# Mutations in a minibinder against a bacterial DNA alkylation repair enzyme

The surface covered by the starting binder lay in the N-terminal part of its target, a bacterial DNA alkylation repair enzyme, and mixed aromatic and aliphatic side chains with charged ones. The binder, 69 residues long, met it with its first and third helices. All structures and outcomes below were computed by a predictive model, and none was tested experimentally.

Target sequence: MTARPTLTAHLIESITVLSVWTGTDSERIRRFTSEALCPRGVWAKHIAALKHDPELGLQILEPLRSDTSRYVQDSVANWINDASKTQPEWVGQFADRWLQESPTPETTRIVSRGLRSIRD

Starting binder: QESKESFIKALNLLKQFGEAMENGDVKAAKRVLRKIRRIVSSFPPDTSESFEPMIENFVSIFEEDRRRR

This is the structural model for those sequences.
Amino acid sequence: MTARPTLTAHLIESITVLSVWTGTDSERIRRFTSEALCPRGVWAKHIAALKHDPELGLQILEPLRSDTSRYVQDSVANWINDASKTQPEWVGQFADRWLQESPTPETTRIVSRGLRSIRD
Amino acid sequence: QESKESFIKALNLLKQFGEAMENGDVKAAKRVLRKIRRIVSSFPPDTSESFEPMIENFVSIFEEDRRRR
Repeated sequence: MTARPTLTAHLIESITVLSVWTGTDSERIRRFTSEALCPRGVWAKHIAALKHDPELGLQILEPLRSDTSRYVQDSVANWINDASKTQPEWVGQFADRWLQESPTPETTRIVSRGLRSIRD
Repeated sequence: QESKESFIKALNLLKQFGEAMENGDVKAAKRVLRKIRRIVSSFPPDTSESFEPMIENFVSIFEEDRRRR
């Protein structure tokens, strides 16, 4: 047995739990969900999979893509910006999909801010 | 097996900490935080190392002034 398979199992279950938190009333709790799995976040430091495959965190971001809180929007945008530094084309693709599927001012703000390093 | 349930419990307690802070119940929040740290101290080192920075990040979101931006 190795520690990596155990941490991977906890990661998947954590993503499931955090995705439920994205529906809570507290903008601070919702903001945390996007920060925890950020490619450059605290957990990515210890789980290489998050650094190399930010797609694992996208399950958390999808329910937040049109969040009404600017505090949450800024965190999601920062997630996108961080991911764009390692996966710029993938980030651009899902951001374009978000704009097509969710053409709201909130999604527009998130995408505009998130792509600032590669699309300004 | 032994860390899976405890890991998820610690994570859900972190949410309870956030809820207590949102309600202004700092004493309850501190009690919950102590419980989290007790559980995390029993984790294998690899797991503890991953969880401790997450606790600090989460706590800072509720204890720091929102005016930081």

Binder helix 1 lay against target His10, Glu13, Val17 and Trp21, while helix 3 reached target Arg28, Phe32 and Trp43. Each round mutated the parent, the best binder up to that point, and was compared with it.

## Round 1: p.Lys15Tyr and p.Asp46Glu

Binder Lys15, in helix 1, packed against target Trp21, and Asp46, in helix 3, grazed target Leu7. Predicted affinity rose, and the variant became the parent. Tyr15 contacted target Trp21, Thr24 and Ile29 and hydrogen-bonded to Thr24, whereas Glu46 had no stable partner. A ring with a hydroxyl plausibly suited this partly polar patch, although the mutations were not separated.

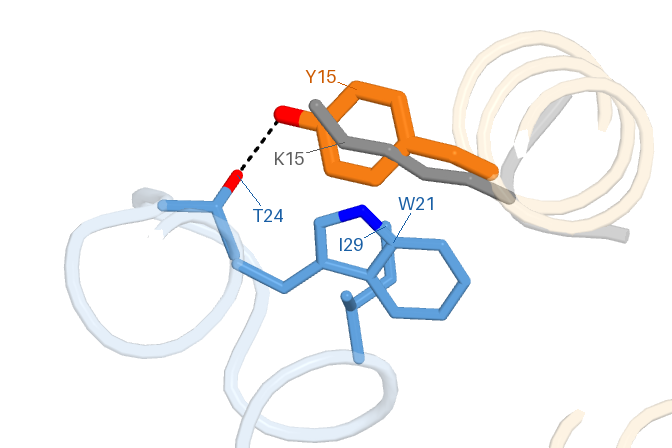
Position 15 (p.Lys15Tyr) beside target Trp21, Thr24 and Ile29, with the old side chain gray, the new one orange and target residues blue. Only one of the repeated predictions is pictured each time, with dashes for its possible hydrogen bonds; the description keeps to bonds found in a majority of the models.

## Round 2: p.Phe7Lys and p.Ile8Val

In helix 1, Phe7 rested on target His10 and Trp43, and Ile8 on target Glu13. The modelled interaction got much weaker. The binder shifted, and Lys7 and Val8 only brushed target His10 and Glu13, respectively. Lost hydrophobic bulk probably loosened the helix.

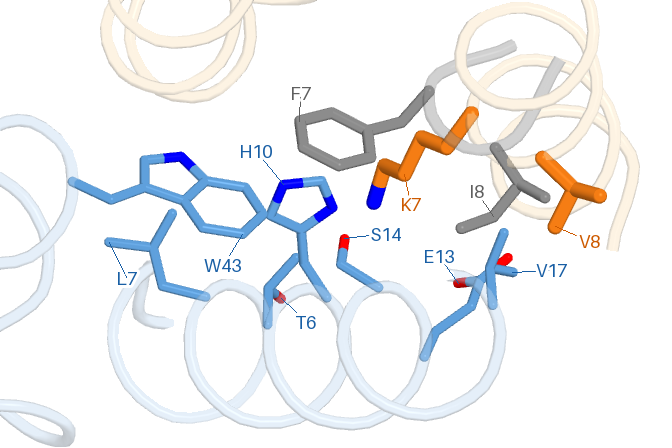
Mutations p.Phe7Lys and p.Ile8Val near target His10, Glu13 and Trp43.

## Round 3: p.Glu22Asp, p.Pro44Asp and p.Ser50Gly

Binder Glu22, in helix 1, hydrogen-bonded to target Ser26 and formed a salt bridge with Arg28. Loop residue Pro44 had no stable contact, and Ser50, in helix 3, skimmed target Val42 and His46. Predicted binding was essentially unchanged, so the parent stayed. The shorter Asp22 kept the hydrogen bond but lost the bridge, a loss perhaps offset by Asp44 meeting target Pro5. Gly50 remained marginal.

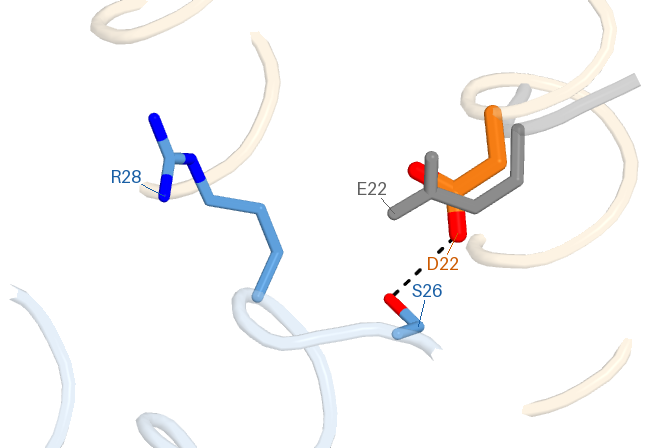
Mutation p.Glu22Asp beside target Ser26 and Arg28.

## Round 4: p.Leu11Trp, p.Glu22Ala and p.Asp65Asn

Leu11, in helix 1, lay on target Ser14, Val17 and Trp21, while Glu22 and Asp65 (helix 3) both paired with target Arg28. The variant ranked worse. Trp11 added target Leu18, Phe32 and a hydrogen bond to Ser14, but both salt bridges disappeared, which may have outweighed the extra packing.

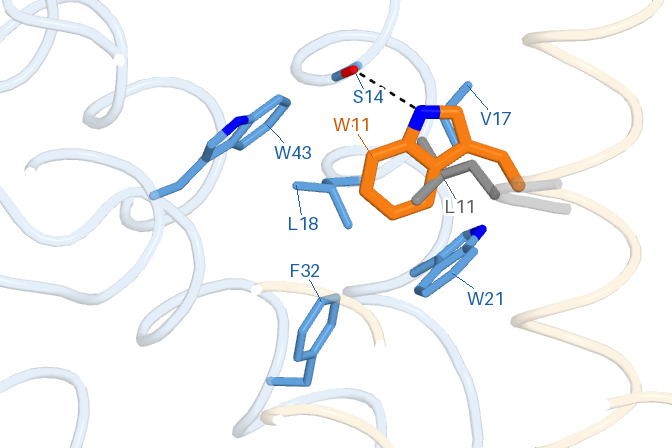
Mutation p.Leu11Trp among target Ser14, Val17, Leu18, Trp21 and Phe32.

## Round 5: p.Glu22Asn and p.Met54Phe

Glu22 engaged target Ser26 and Arg28, and Met54, in helix 3, sat against target Phe32 and Trp43. Predicted affinity fell sharply. Asn22 lost the salt bridge and hydrogen bond. Phe54 added target Ala36, but binder Leu11 left target Trp21, suggesting that the rigid ring disturbed neighbouring packing.

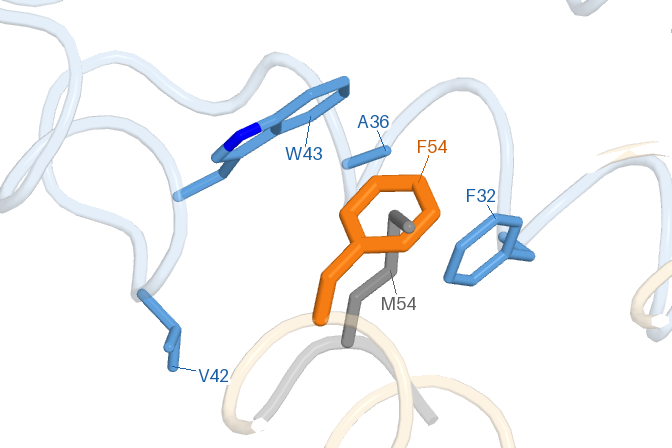
Mutation p.Met54Phe near target Phe32, Ala36 and Trp43.

## Round 6: p.Ile8Leu, p.Ser50Ile and p.Phe62Leu

Ile8 contacted target Glu13, Ser50 lay at the fringe of target Val42 and His46, and Phe62, in helix 3, leaned on target Arg28. The variant was far inferior by the score. It could not be placed reliably, leaving the responsible mutation unidentified.

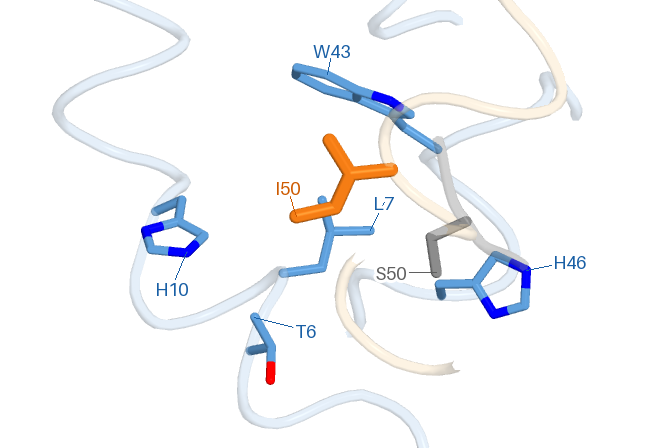
Mutation p.Ser50Ile, overlaid on the parent's pose, near target Trp43 and His46.

## Round 7: p.Leu11Tyr, p.Asn57Asp and p.Asp65Lys

Leu11 covered target Ser14, Val17 and Trp21. In helix 3, Asn57 hydrogen-bonded to target Glu35, and Asp65 paired with target Arg28. The ranking held about level, and the parent was retained. Tyr11 gained target Leu18 and a hydrogen bond to Ser14, while Asp57 and Lys65 lost their predecessors' polar bonds. Gains and losses may have cancelled.

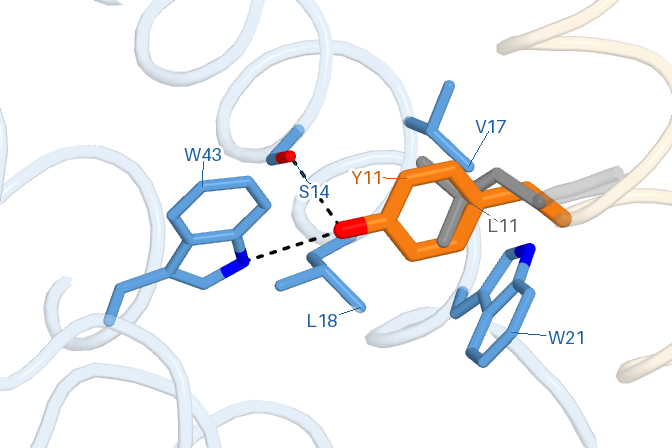
Mutation p.Leu11Tyr among target Ser14, Val17, Leu18 and Trp21.

## Round 8: p.Gly18Gln, p.Glu22Lys and p.Ile61Val

Gly18, in helix 1, grazed target Ile29, and Glu22 bonded to target Ser26 and Arg28. Ile61, in helix 3, touched target Arg28, Phe32 and Tyr71. Predicted binding improved, and all three mutations were carried forward.

The binder adopted a shifted pose. Gln18 lay against target Thr24 and Ile29, Lys22 formed a salt bridge with target Asp25, and Val61 kept only Arg28. Binder Phe7 gained target Thr6 and binder Leu14 gained Trp21, although Tyr15 lost its hydrogen bond. Filling the space beside glycine and finding a new charge partner may together have favored this arrangement.

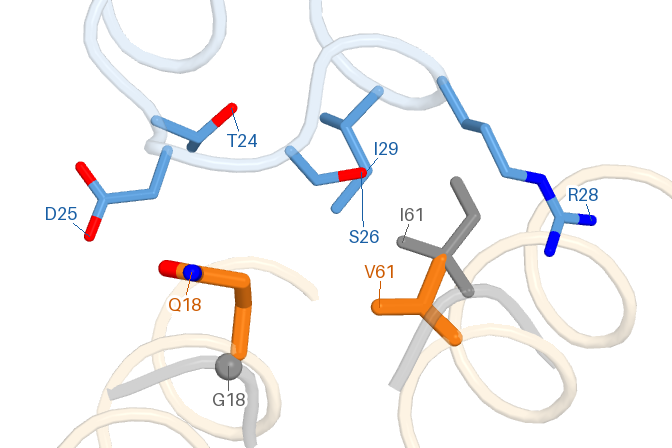
Mutations p.Ile61Val and p.Gly18Gln near target Thr24, Arg28 and Ile29, with the old binder overlaid on the new pose.

## Round 9: p.Lys22Arg and p.Glu64Lys

Lys22 formed a salt bridge with target Asp25, as did Glu64, in helix 3, with target Arg28. Predicted binding was greatly reduced. Arg22 scarcely reached Asp25, Lys64 had no stable partner, and binder Ser60 lost its hydrogen bond to Arg28. Placing a positive charge near that arginine was probably unfavorable.

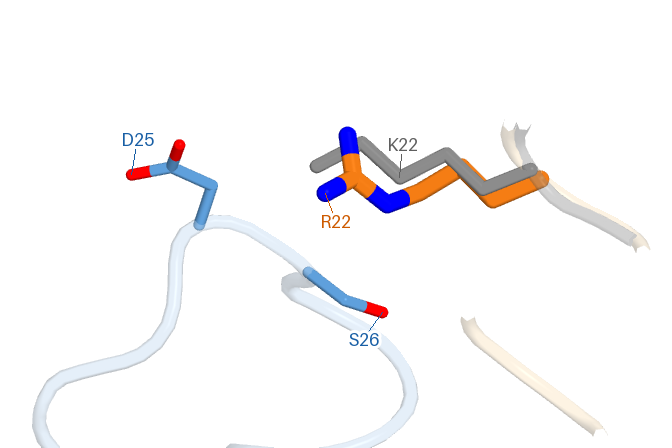
Mutation p.Lys22Arg near target Asp25 and Ser26, with the old binder overlaid on the new pose.

## Round 10: p.Leu11His and p.Thr47Val

Leu11 now nestled among target Leu7, Ser14, Val17 and Trp21, while Thr47, in helix 3, brushed target Thr6. The variant ranked far worse and had no dependable pose. Histidine may have been too polar for this largely hydrophobic patch.

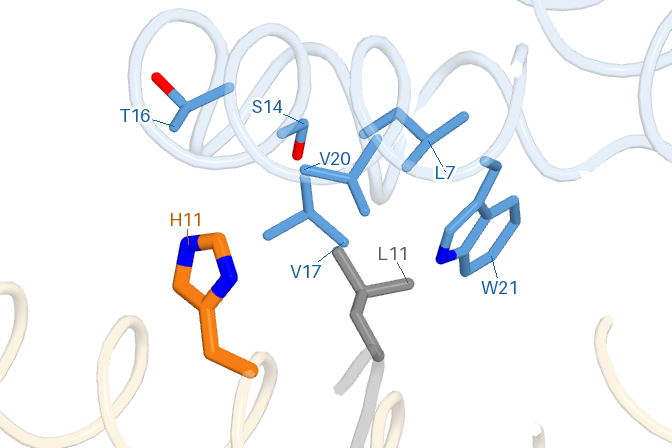
Mutation p.Leu11His, overlaid on the parent's pose, near target Leu7, Val17 and Trp21.

## Round 11: p.Phe7Tyr, p.Met54Trp and p.Phe58Met

Phe7 contacted target Thr6, Leu7 and His10. In helix 3, Met54 touched target Ala3, Leu7, Trp21 and Phe32, and Phe58 touched target Trp21 and Ile29. Predicted affinity dropped steeply, and the binder's placement became uncertain. Tryptophan may have overfilled the space occupied by methionine.

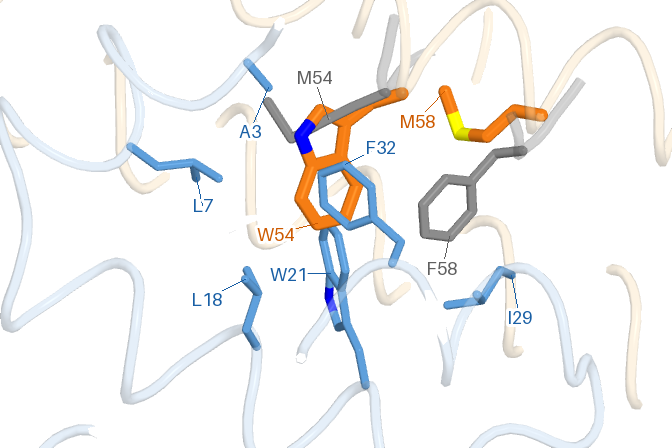
Mutations p.Met54Trp and p.Phe58Met, overlaid on the parent's pose, near target Leu7, Trp21, Ile29 and Phe32.

## Round 12: p.Met54Phe, p.Glu56Arg and p.Phe58Met

Met54 and Phe58 shared target Trp21, whereas Glu56, also in helix 3, had no lasting contact. The modelled interaction was much weaker, with no trustworthy pose. Exchanging the ring and the flexible chain preserved hydrophobicity but probably spoiled the fit.

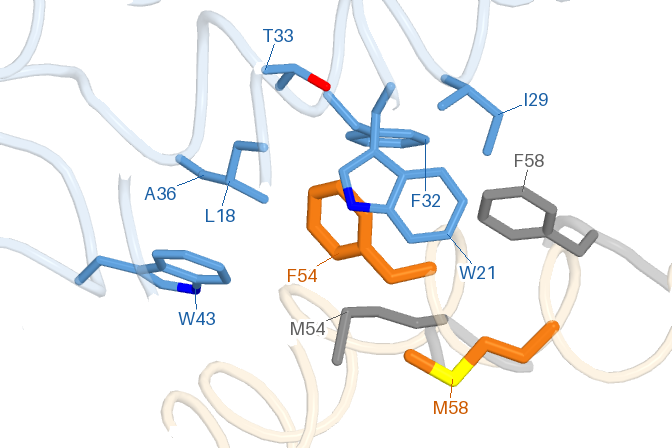
Mutations p.Met54Phe and p.Phe58Met near target Trp21, Ile29 and Phe32.

## Round 13: p.Glu2Leu, p.Lys4Met and p.Phe58Gln

Glu2, in the N-terminal loop, hydrogen-bonded to target His10. Lys4, in helix 1, paired with target Glu13, and Phe58 lay on target Trp21 and Ile29. The variant proved far inferior by the score, and no convincing complex emerged. Nonpolar replacements could not make those polar bonds, and glutamine presumably suited the hydrophobic site poorly.

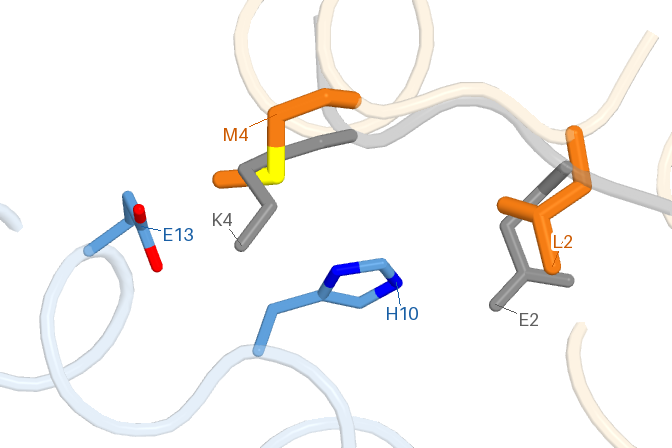
Mutations p.Lys4Met and p.Glu2Leu, overlaid on the parent's pose, near target His10 and Glu13.

## Round 14: p.Glu2Gln and p.Phe58Leu

Glu2 bonded to target His10, and Phe58 bridged target Trp21 and Ile29. Predicted binding fell markedly, leaving the pose unresolved. Both mutations were conservative, suggesting that the charge at position 2, the ring at position 58, or both mattered.

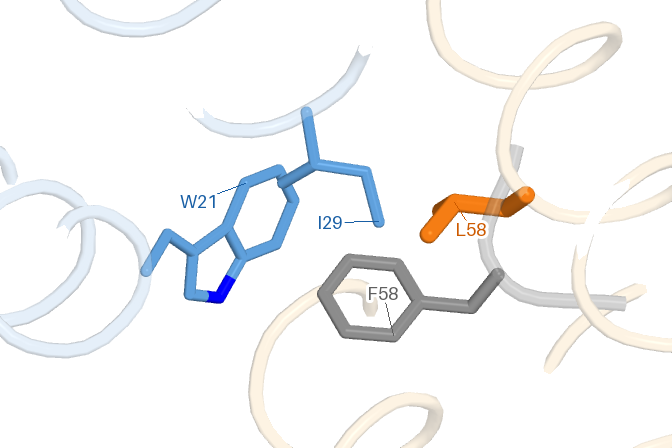
Mutation p.Phe58Leu beside target Trp21 and Ile29.

## Round 15: p.Pro53Tyr, p.Phe58Leu and p.Val61Asp

Along helix 3, Pro53 met target Met1 and Thr2, Phe58 met Trp21 and Ile29, and Val61 met Arg28. This combination ranked far below the parent and lacked a reliable pose. Loss of the Phe58 ring was again a possible cause, confounded by the other mutations.

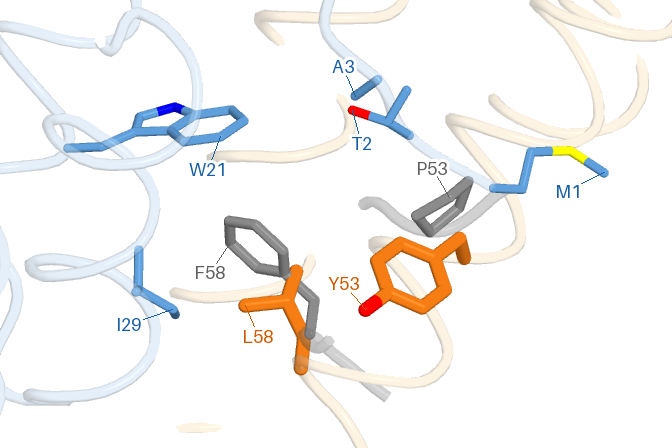
Mutations p.Pro53Tyr and p.Phe58Leu, overlaid on the parent's pose, near target Met1, Thr2, Trp21 and Ile29.

## Round 16: p.Gln1Ser and p.Thr47Ser

Gln1, at the binder's N-terminus, had no stable partner, and Thr47 grazed target Thr6. The modelled interaction got stronger, making this the new parent. Neither serine gained contacts, but binder Ser50 added hydrogen bonds to the backbone of target Ala3 and Thr6, and binder Phe51 settled against Thr6. Removing a methyl group at position 47 may have let helix 3 approach more closely, though this mutation was not tested alone.

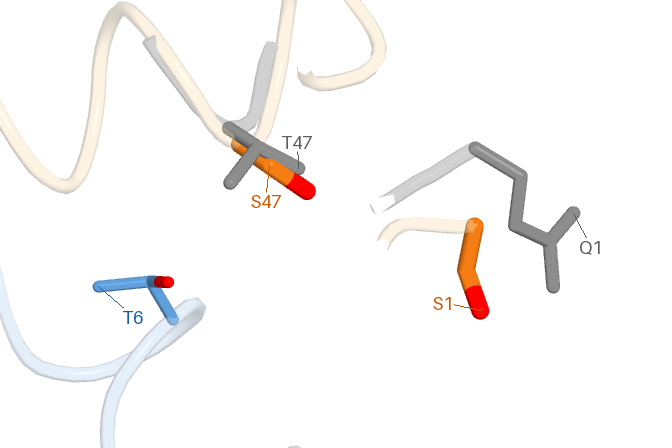
Mutations p.Thr47Ser and p.Gln1Ser, shown with target Thr6.

## Round 17: p.Phe51Leu and p.Ser60Gly

In helix 3, Phe51 rested on target Thr6, and Ser60 hydrogen-bonded to target Arg28. Predicted affinity was much lower, and the binder could not be positioned with confidence. Glycine removed a hydroxyl and may have destabilized the helix, while leucine offered less packing surface.

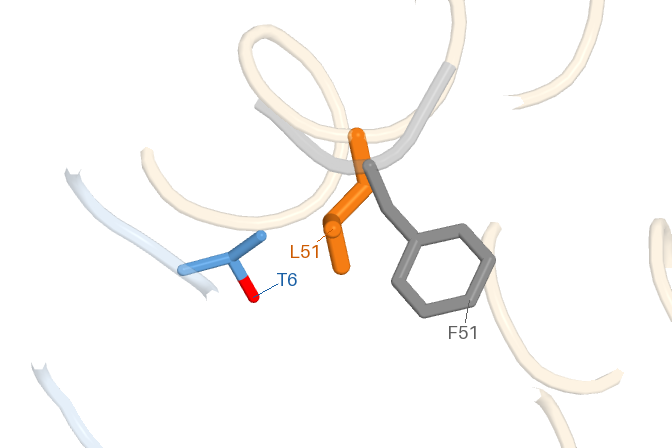
Mutation p.Phe51Leu, overlaid on the parent's pose, beside target Thr6.

## Round 18: p.Phe7Glu and p.Met54Phe

Phe7 covered target Thr6, Leu7 and His10, and Met54 fitted among target Ala3, Leu7, Trp21 and Phe32. The variant ranked much worse, without a credible pose. A carboxylate against target Leu7 and a rigid ring at position 54 were both plausible liabilities.

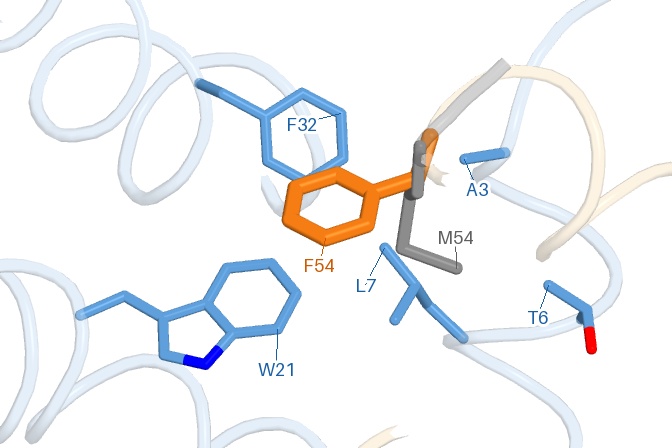
Mutation p.Met54Phe, overlaid on the parent's pose, among target Ala3, Leu7, Trp21 and Phe32.

## Round 19: p.Glu2Gln, p.Glu49Thr and p.Phe51Tyr

Glu2 bonded to target His10, while in helix 3 Glu49 touched target Met1 and Phe51 touched target Thr6. Predicted binding was severely reduced. No dependable pose was obtained, so contacts could not explain the result.

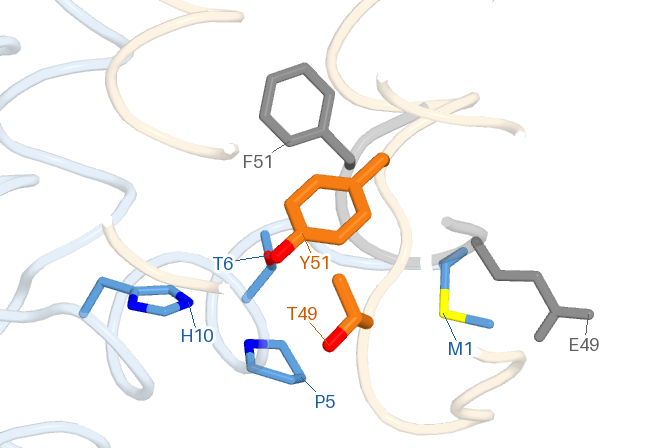
Mutations p.Phe51Tyr and p.Glu49Thr, overlaid on the parent's pose, near target Met1 and Thr6.

## The resulting design and the target's preferences

The round 16 variant was the best overall, ranking far above the start with a confidently predicted interface. It carried p.Gln1Ser, p.Lys15Tyr, p.Gly18Gln, p.Glu22Lys, p.Asp46Glu, p.Thr47Ser and p.Ile61Val.

Final binder: SESKESFIKALNLLYQFQEAMKNGDVKAAKRVLRKIRRIVSSFPPESSESFEPMIENFVSVFEEDRRRR

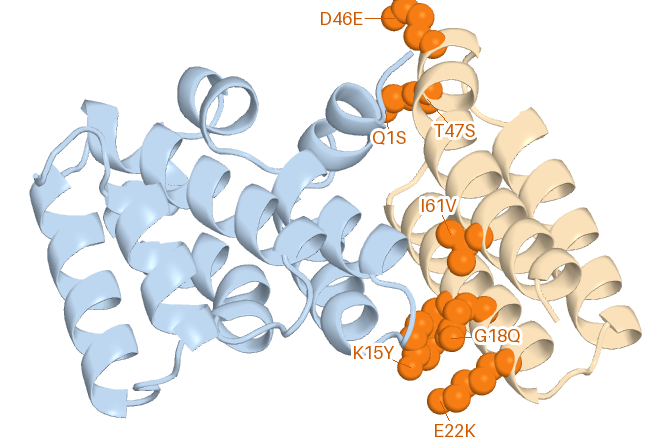
The final complex, with the target pale blue, the binder pale orange and side chains differing from the start as orange spheres.

The predictions favored a hydrophobic cluster around target Trp21, comprising binder Leu11, Leu14, Tyr15, a flexible Met54 and an aromatic Phe58, with Phe7 and Phe51 covering target Thr6. Around it they favored complementary polar groups: binder Glu2 at target His10, Lys4 at Glu13, Gln18 at Thr24, Lys22 at Asp25, and Ser60 and Glu64 at Arg28. Serines at binder positions 47 and 50 appeared to suit close approach to the target's N-terminal backbone.

Because mutations always came in combination, the liabilities remained inferences. The predictions disfavored variants with charge at binder position 7, histidine at 11, rings at 54, replacements for Phe51 or Phe58, or a positive charge at 64 facing target Arg28.